The target was the phage gp6-like head-tail connector protein.

Target sequence: MITLTDIKQHLRLDLNPDSETDPELQRMLDAAMDHVSQYLNRPVPWTDESSSEDVFPASVQAAVLLIVGDLYENREGATNGSVITANPTVERLLHMYRVGLGV

Starting nanobody (VHH), numbered sequentially along the chain: QVQLQESGGGLVQAGGSLRLSCAASGSSFRFMKFGWYRQAPGKQRELLASIKGSGRTKYADSVKDRFTISRDNAKNTVYLQINSLKPEDTAVYYCNSKRSYMSDPGDEYWGQGTQVTVSS

Modelled complex:
């Protein structure tokens, strides 16, 4: 699981609560999760059918943090389509967990 | 910021049914897991049912055969169908949610509740 503290540590920000910054970081995390979920074509986290446990792999969490980092550094810039396909490290972290590469 | 609004409560005779709704506002519905709780006067709030973003559900043993939780992602709404109501089901019913990918204690949201009253 991910916390705002994890994001702040990743971005090297002050760990104290900040009523202006914290909502912005939350929106970036939500956007990153949306991108990852669409790329994987599945809910994230997902439920393992055999164990009924939620699965949120460390590599997927790392990819989410990298995407948040890109969003943070480019707050005013437009994205160039998918951050995932433009970043080979993010794509490599995610590709193994993709399902149903359909239309 | 997520806001939750329950509806669908009311007065119903024993043996009756109600469908409770929890309308969620905000941009993150599909990532939210939801729970329905109830609290009778002088009692602790108890979890009745939960539903994950995947659609997987869990139920308290006391209501397992009578209550059904569901979600409609297109309408940003979670439902609790409550059947075969008994006077002991009388309580305020609350919807609760949190993001499925976060563990922050502050990422928990509650509605204001809807009253269910079951007459004998």
């Amino acid at each position: 699981m991910i916390t705002l503290t994890d994001i702040k540590q990743h971005l090297r920000l002050d760990l104290n609560p900040d009523s202006e910054t914290d909502p912005e970081l939350q929106r970036m995390l939500d956007a990153a999760m949306d991108h990852v979920s669409q790329y994987l074509n599945r809910p994230v986290p997902w439920t393992d059918e055999s164990s009924s446990e939620d699965v949120f792999p460390a590599s997927v969490q790392a990819a989410v943090l990298l995407i948040v980092g890109d969003l943070y550094e480019n707050r005013e810039g437009a994205t160039n389509g998918s951050v995932i396909t433009a970043n080979p490290t993010v794509e490599r972290l995610l590709h193994m967990y993709r399902v149903g590469l359909g239309v | 910021q997520v806001q939750l609004q329950e509806s669908g409560g009311g007065l119903v005779q024993a043996g009756g049914s109600l469908r409770l709704s929890c309308a969620a506002s905000g941009s993150s519905f599909r990532f939210m897991k939801f729970g329905w709780y109830r609290q009778a006067p002088g009692k602790q709030r108890e979890l009745l049912a939960s539903i994950k973003g995947s659609g997987r559900t869990k139920y308290a043993d006391s209501v397992k055969d009578r209550f059904t939780i569901s979600r409609d992602n297109a309408k940003n709404t979670v439902y609790l169908q409550i059947n075969s109501l008994k006077p002991e089901d009388t309580a305020v019913y609350y919807c609760n949610s949190k993001r499925s990918y976060m563990s922050d204690p502050g990422d928990e949201y509650w509605g204001q509740g809807t009253q269910v009253t079951v007459s004998s």

Structures and outcomes alike came from computational prediction of the interface, with nothing measured in the laboratory.

## Design 1: position 101

Changing tyrosine 101 to glycine in the binder's CDR3 had a strongly negative predicted effect. Tyr101 had packed against target Leu29, Met33, Pro45 and Phe56, hydrogen-bonded to Asp30 and paired its backbone with that of Ile2. The variant could not be placed reliably, probably because glycine emptied this hydrophobic site and loosened the loop.

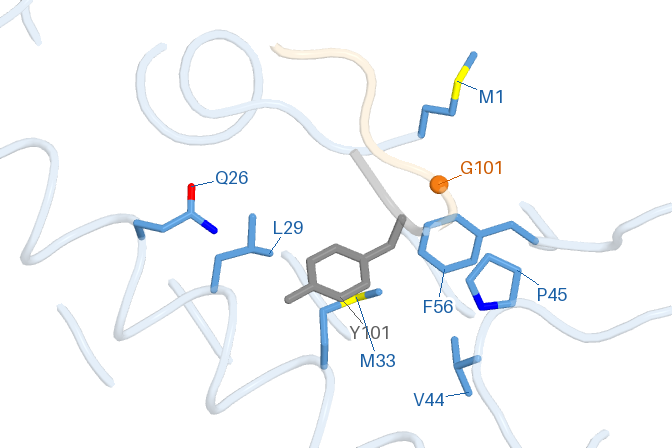
Tyrosine 101 to glycine near target Leu29, Met33 and Phe56, with the old side chain gray, the new residue orange and target residues blue. Only one of the repeated predictions is pictured each time, with dashes for its possible hydrogen bonds; the description keeps to bonds found in a majority of the models.

## Design 2: position 28

With serine 28 changed to aspartate in CDR1, the design outperformed the starting nanobody in silico and became the parent for subsequent replacements. Ser28 had only grazed target Asp30, whereas Asp28 lay near the similarly charged target Asp34. That pairing would normally repel, so the contacts did not explain the gain.

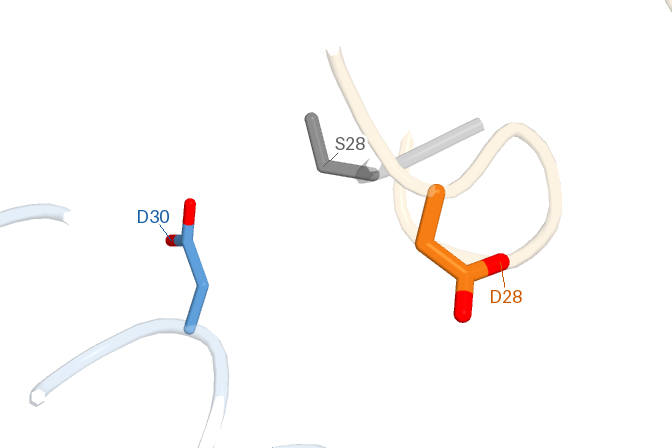
Serine 28 to aspartate beside target Asp30.

## Design 3: positions 30 and 99

Arginine 30 to valine in CDR1, combined with arginine 99 to lysine in CDR3, greatly underperformed the parent in silico. Arg30 had formed a salt bridge with target Asp34, and Arg99 another with target Asp30 while resting on Gln26. No dependable complex emerged. Valine removed a charge and lysine offered fewer hydrogen-bonding options, but their contributions could not be separated.

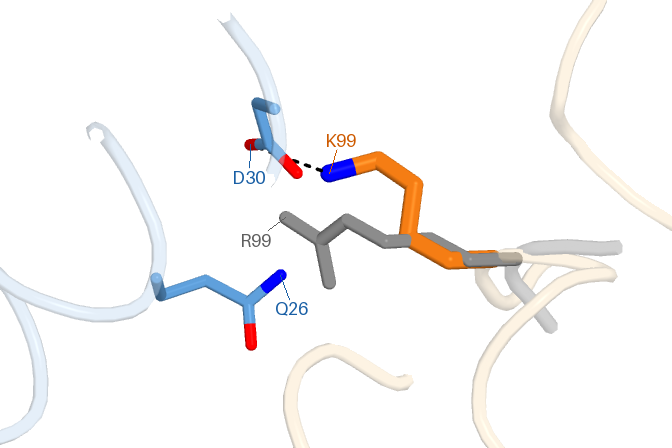
Arginine 99 to lysine beside target Gln26 and Asp30.

## Design 4: positions 27 and 104

The predicted effect of serine 27 to tyrosine in CDR1 with aspartate 104 to leucine in CDR3 was strongly negative. Ser27 had scarcely reached target Asp30, but Asp104 had packed against target Thr3 and hydrogen-bonded to the Leu4 backbone. The variant's placement was uncertain, possibly owing to leucine's inability to form that bond, the bulk of tyrosine, or both.

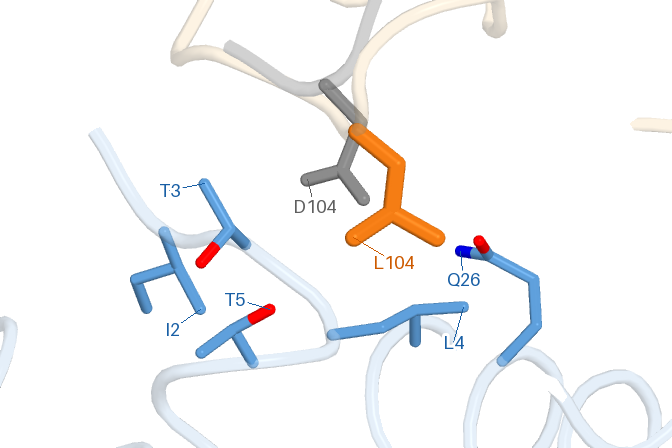
Aspartate 104 to leucine, overlaid on the parent's pose, near target Thr3 and Leu4.

## Design 5: position 102

A design changing methionine 102 to leucine in CDR3 underperformed by a wide margin in silico. Met102 had nestled against target Leu4, Gln26 and Leu29, and no reliable arrangement was found without it. Since leucine is also hydrophobic, the site seemed to depend on methionine's longer, unbranched shape.

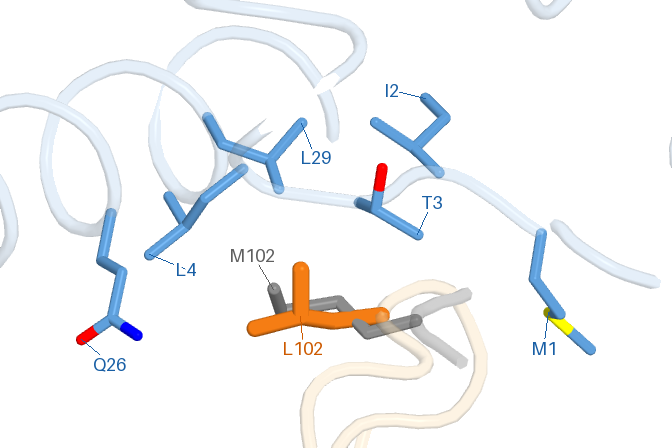
Methionine 102 to leucine among target Leu4, Gln26 and Leu29.

## Design 6: position 102

Changing methionine 102 to phenylalanine had a large negative predicted effect. The parent's packing against target Leu4, Gln26 and Leu29 gave way to an ill-defined complex. A rigid ring, like branched leucine, may have been unable to follow a surface that flexible methionine fitted.

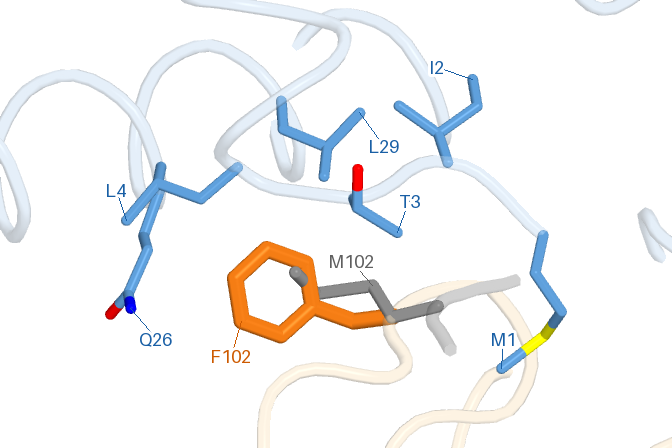
Methionine 102 to phenylalanine among target Leu4, Gln26 and Leu29.

## Design 7: position 27

Serine 27 to asparagine in CDR1 underperformed the parent in silico. Serine had brushed target Asp30, while asparagine kept no consistent contact with the target. So small a difference did not clearly account for the decline.

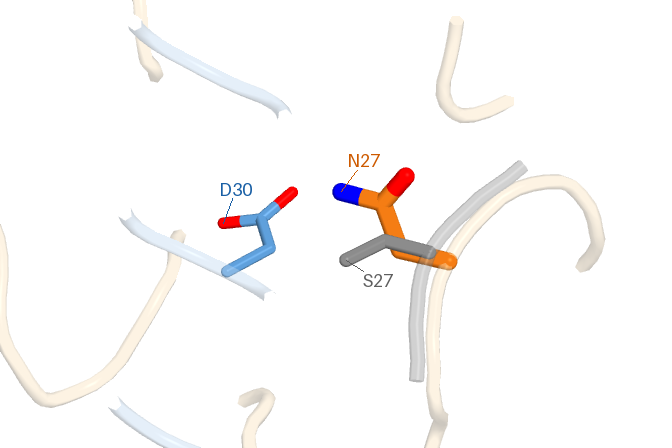
Serine 27 to asparagine near target Asp30.

## Design 8: position 100

For serine 100 to tryptophan in CDR3, the predicted effect was sharply negative. Ser100 had lightly touched target Met1, Val44 and Pro45. The variant lacked a credible placement, suggesting that there was too little room for an indole ring beside binder Tyr101.

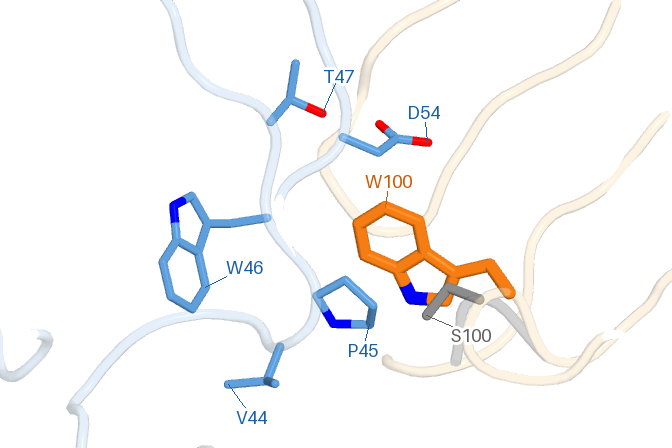
Serine 100 to tryptophan near target Val44, Pro45 and Trp46.

## Design 9: positions 54 and 101

Serine 54 to histidine in CDR2 was paired with tyrosine 101 to aspartate, and the design underperformed heavily in silico. Ser54 had only skimmed target Thr47, whereas Tyr101 had covered target Leu29, Met33 and Phe56. The complex became uncertain. A carboxylate facing this hydrophobic patch and target Asp30 was a plausible cause, although histidine may have contributed.

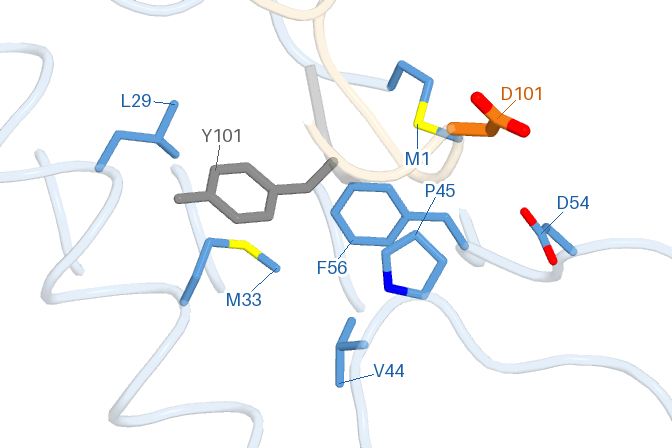
Tyrosine 101 to aspartate, overlaid on the parent's pose, near target Leu29, Met33 and Phe56.

## Design 10: positions 31 and 54

Phenylalanine 31 to leucine in CDR1 and serine 54 to aspartate in CDR2 together had a positive predicted effect, and both were carried forward. Phe31 had lain against target Asp34 and Ser37. Leu31 kept the Ser37 contact but exchanged Asp34 for Met33, a more natural partner for a hydrocarbon side chain.

Binder Asp54 hydrogen-bonded to both the backbone and side chain of target Thr47, which serine had hardly reached. Either replacement, or both, could have outweighed the accompanying loss of binder Arg56's packing and hydrogen bond with target Ser52.

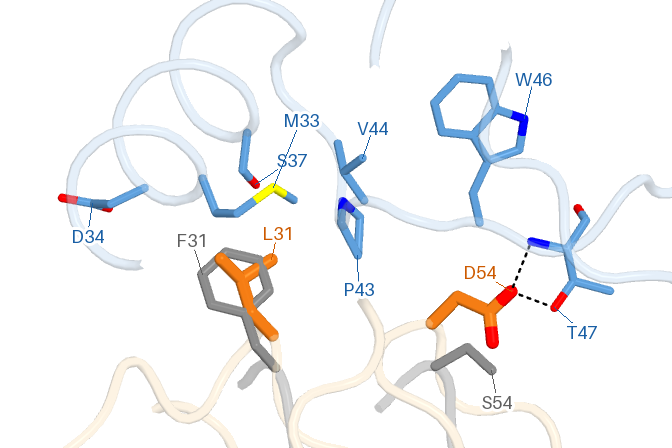
Phenylalanine 31 to leucine and serine 54 to aspartate, with target Met33, Asp34, Ser37 and Thr47.

## Design 11: position 104

Changing aspartate 104 to asparagine made the design greatly underperform its new parent in silico. Asp104 had engaged target Thr3 and the Leu4 backbone, but Asn104 held no stable contact. Binder Met102 also lost its packing against target Leu4, and binder Ser103 its backbone hydrogen bond with target Ile2. Because asparagine is similar in size, the carboxylate itself appeared to anchor this stretch of CDR3.

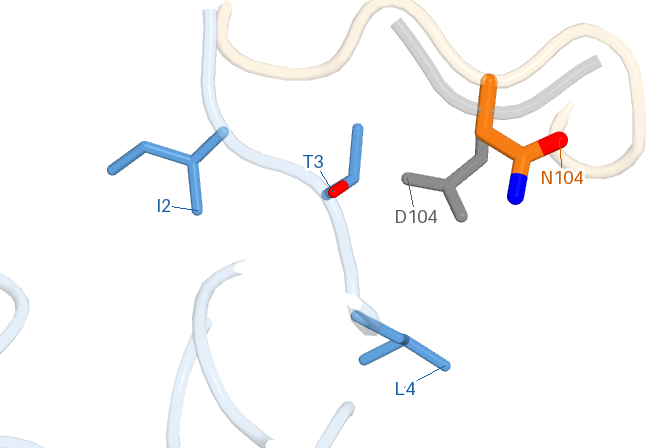
Aspartate 104 to asparagine beside target Ile2, Thr3 and Leu4.

## Design 12: position 101

A strongly negative predicted effect followed the change of tyrosine 101 to leucine. The variant had no trustworthy placement. Although hydrophobic, leucine could not reproduce tyrosine's hydrogen bond to target Asp30, and it probably lacked the reach to span target Leu29, Met33 and Phe56.

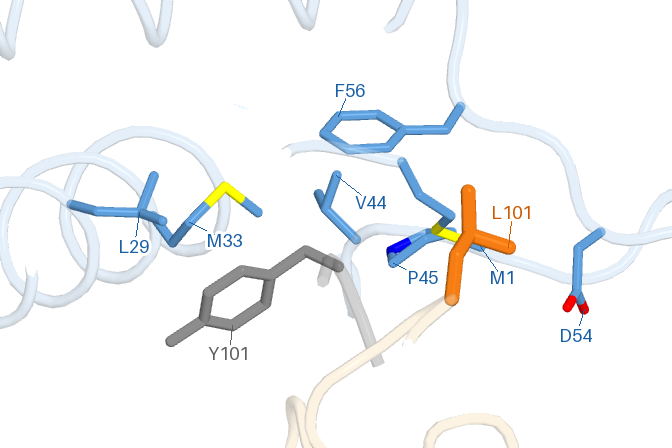
Tyrosine 101 to leucine, overlaid on the parent's pose, near target Leu29, Met33 and Phe56.

## Design 13: position 103

Serine 103 to lysine in CDR3 had a negative predicted effect. Lys103 retained serine's packing against target Met1 and added contact with Thr3, but lost the backbone hydrogen bond with Ile2. The extra packing apparently did not compensate for the disturbed main-chain pairing.

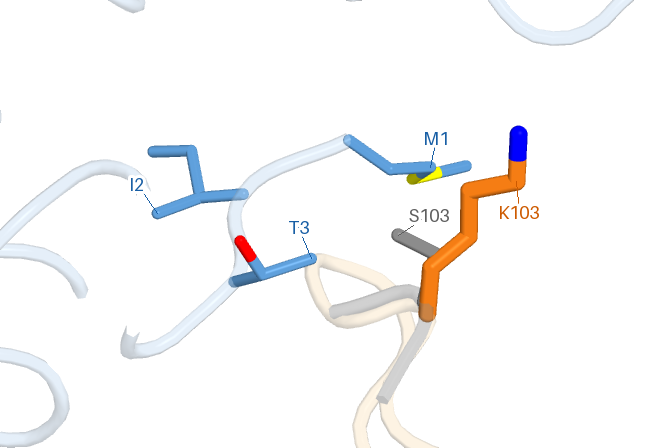
Serine 103 to lysine beside target Met1, Ile2 and Thr3.

## Design 14: position 53

The design changing glycine 53 to alanine in CDR2 outperformed the parent in silico and succeeded it. Both residues made only glancing contact with target Pro43, so the contacts offered no explanation. Alanine may have steadied the loop by restricting its backbone.

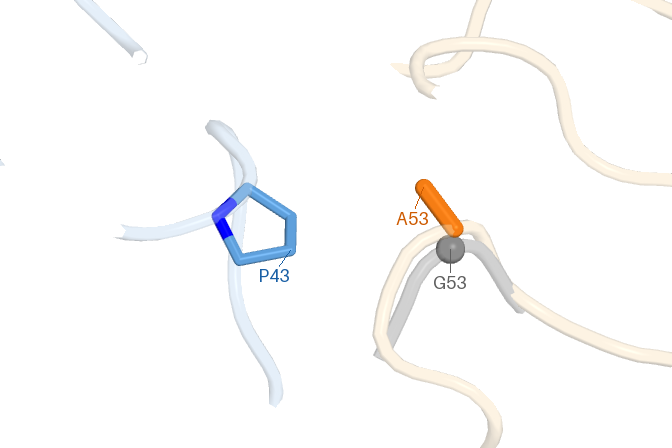
Glycine 53 to alanine near target Pro43.

## Design 15: positions 102 and 103

Methionine 102 to leucine with serine 103 to threonine underperformed severely in silico. Leu102 only brushed target Gln26, Leu29 and the N-terminus, and lost methionine's contact with Leu4. Thr103 stayed against target Met1 but lacked the backbone bond to Ile2. Leucine alone had been very damaging in design 5, so threonine's share was unclear.

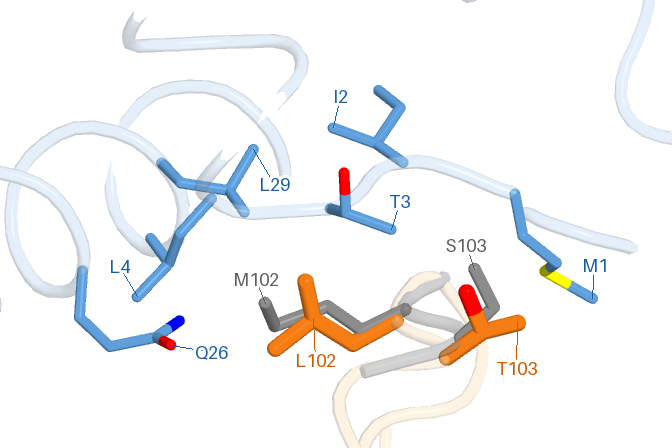
Methionine 102 to leucine and serine 103 to threonine, with target Met1, Ile2, Leu4, Gln26 and Leu29.

## Design 16: positions 31 and 101

When leucine 31 to methionine accompanied tyrosine 101 to valine, the predicted effect was strongly negative. Both original residues had packed against target Met33, and the variant could not be positioned with confidence. Earlier results made the loss of tyrosine the likelier cause, but Met31 was never examined alone.

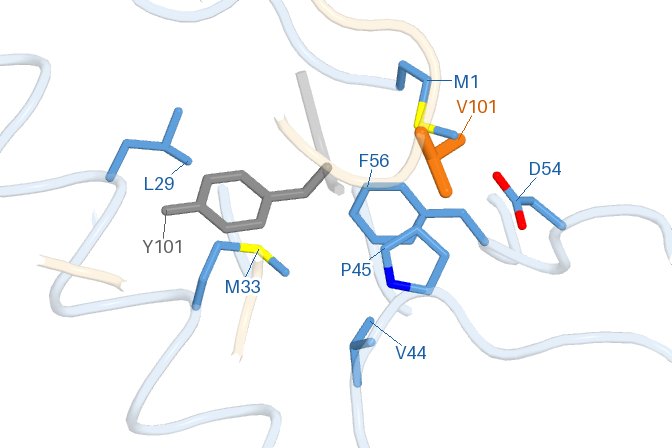
Tyrosine 101 to valine, overlaid on the parent's pose, near target Leu29, Met33 and Phe56.

## Design 17: positions 54 and 99

Returning binder aspartate 54 to serine while changing arginine 99 to tyrosine gave a design that greatly underperformed in silico. No convincing complex remained. The replacements removed both the aspartate that had bonded to target Thr47 and the positive charge paired with target Asp30, and either loss may have mattered.

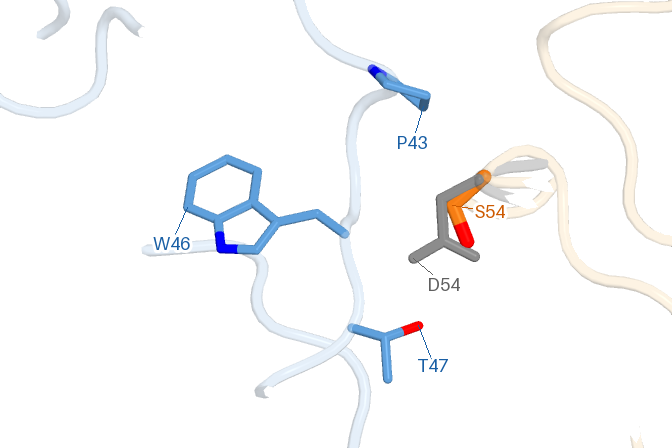
Binder aspartate 54 to serine, overlaid on the parent's pose, near target Pro43, Trp46 and Thr47.

## Design 18: positions 99 and 100

Arginine 99 to serine together with serine 100 to valine had a large negative predicted effect. The binder's placement was unresolved. Short, neutral serine could not replace arginine's salt bridge to target Asp30, and valine may have crowded target Met1, Val44 and Pro45, which Ser100 had just touched. Neither replacement was isolated.

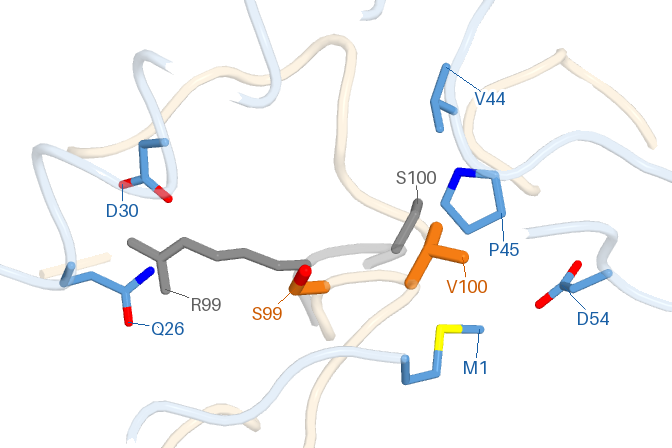
Arginine 99 to serine and serine 100 to valine, overlaid on the parent's pose, near target Gln26, Asp30, Val44 and Pro45.

## The resulting nanobody

Design 14 was the best overall, far outperforming the starting nanobody in silico with a confidently predicted interface. It combined serine 28 to aspartate, phenylalanine 31 to leucine, glycine 53 to alanine and serine 54 to aspartate.

Final sequence: QVQLQESGGGLVQAGGSLRLSCAASGSDFRLMKFGWYRQAPGKQRELLASIKADGRTKYADSVKDRFTISRDNAKNTVYLQINSLKPEDTAVYYCNSKRSYMSDPGDEYWGQGTQVTVSS

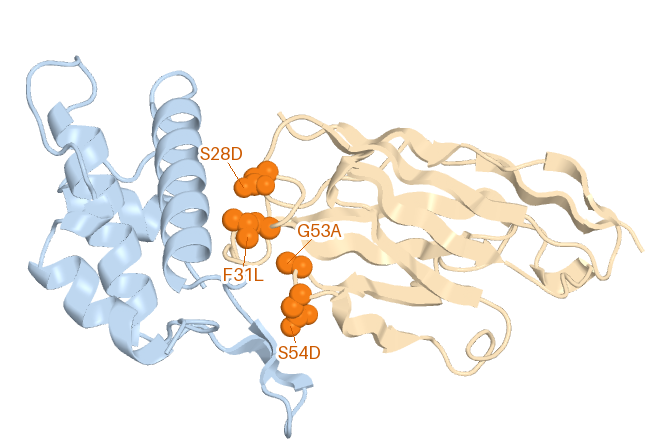
The whole final complex, with the target pale blue, the binder pale orange and side chains that differ from the start as orange spheres.

The predictions favored an intact CDR3 as the core of the interface. This meant a positive Arg99 against target Asp30, a small residue at 100, aromatic Tyr101 across target Leu29, Met33 and Phe56, and flexible Met102 against target Leu4, Gln26 and Leu29. Small Ser103 and charged Asp104 held the target's N-terminal backbone.

Around this core, binder Arg30 and Lys52 formed modelled salt bridges with target Asp34 and Asp54, respectively, although neither was varied alone. Gains came from CDR1 and CDR2, where the predictions favored aliphatic Leu31 together with an aspartate at 54 facing target Thr47, as well as Asp28 and Ala53 for less evident reasons. They argued against bulk at binder positions 100 and 103, against combinations that removed Arg99, and against every replacement tried at 101, 102 and 104, even conservative ones.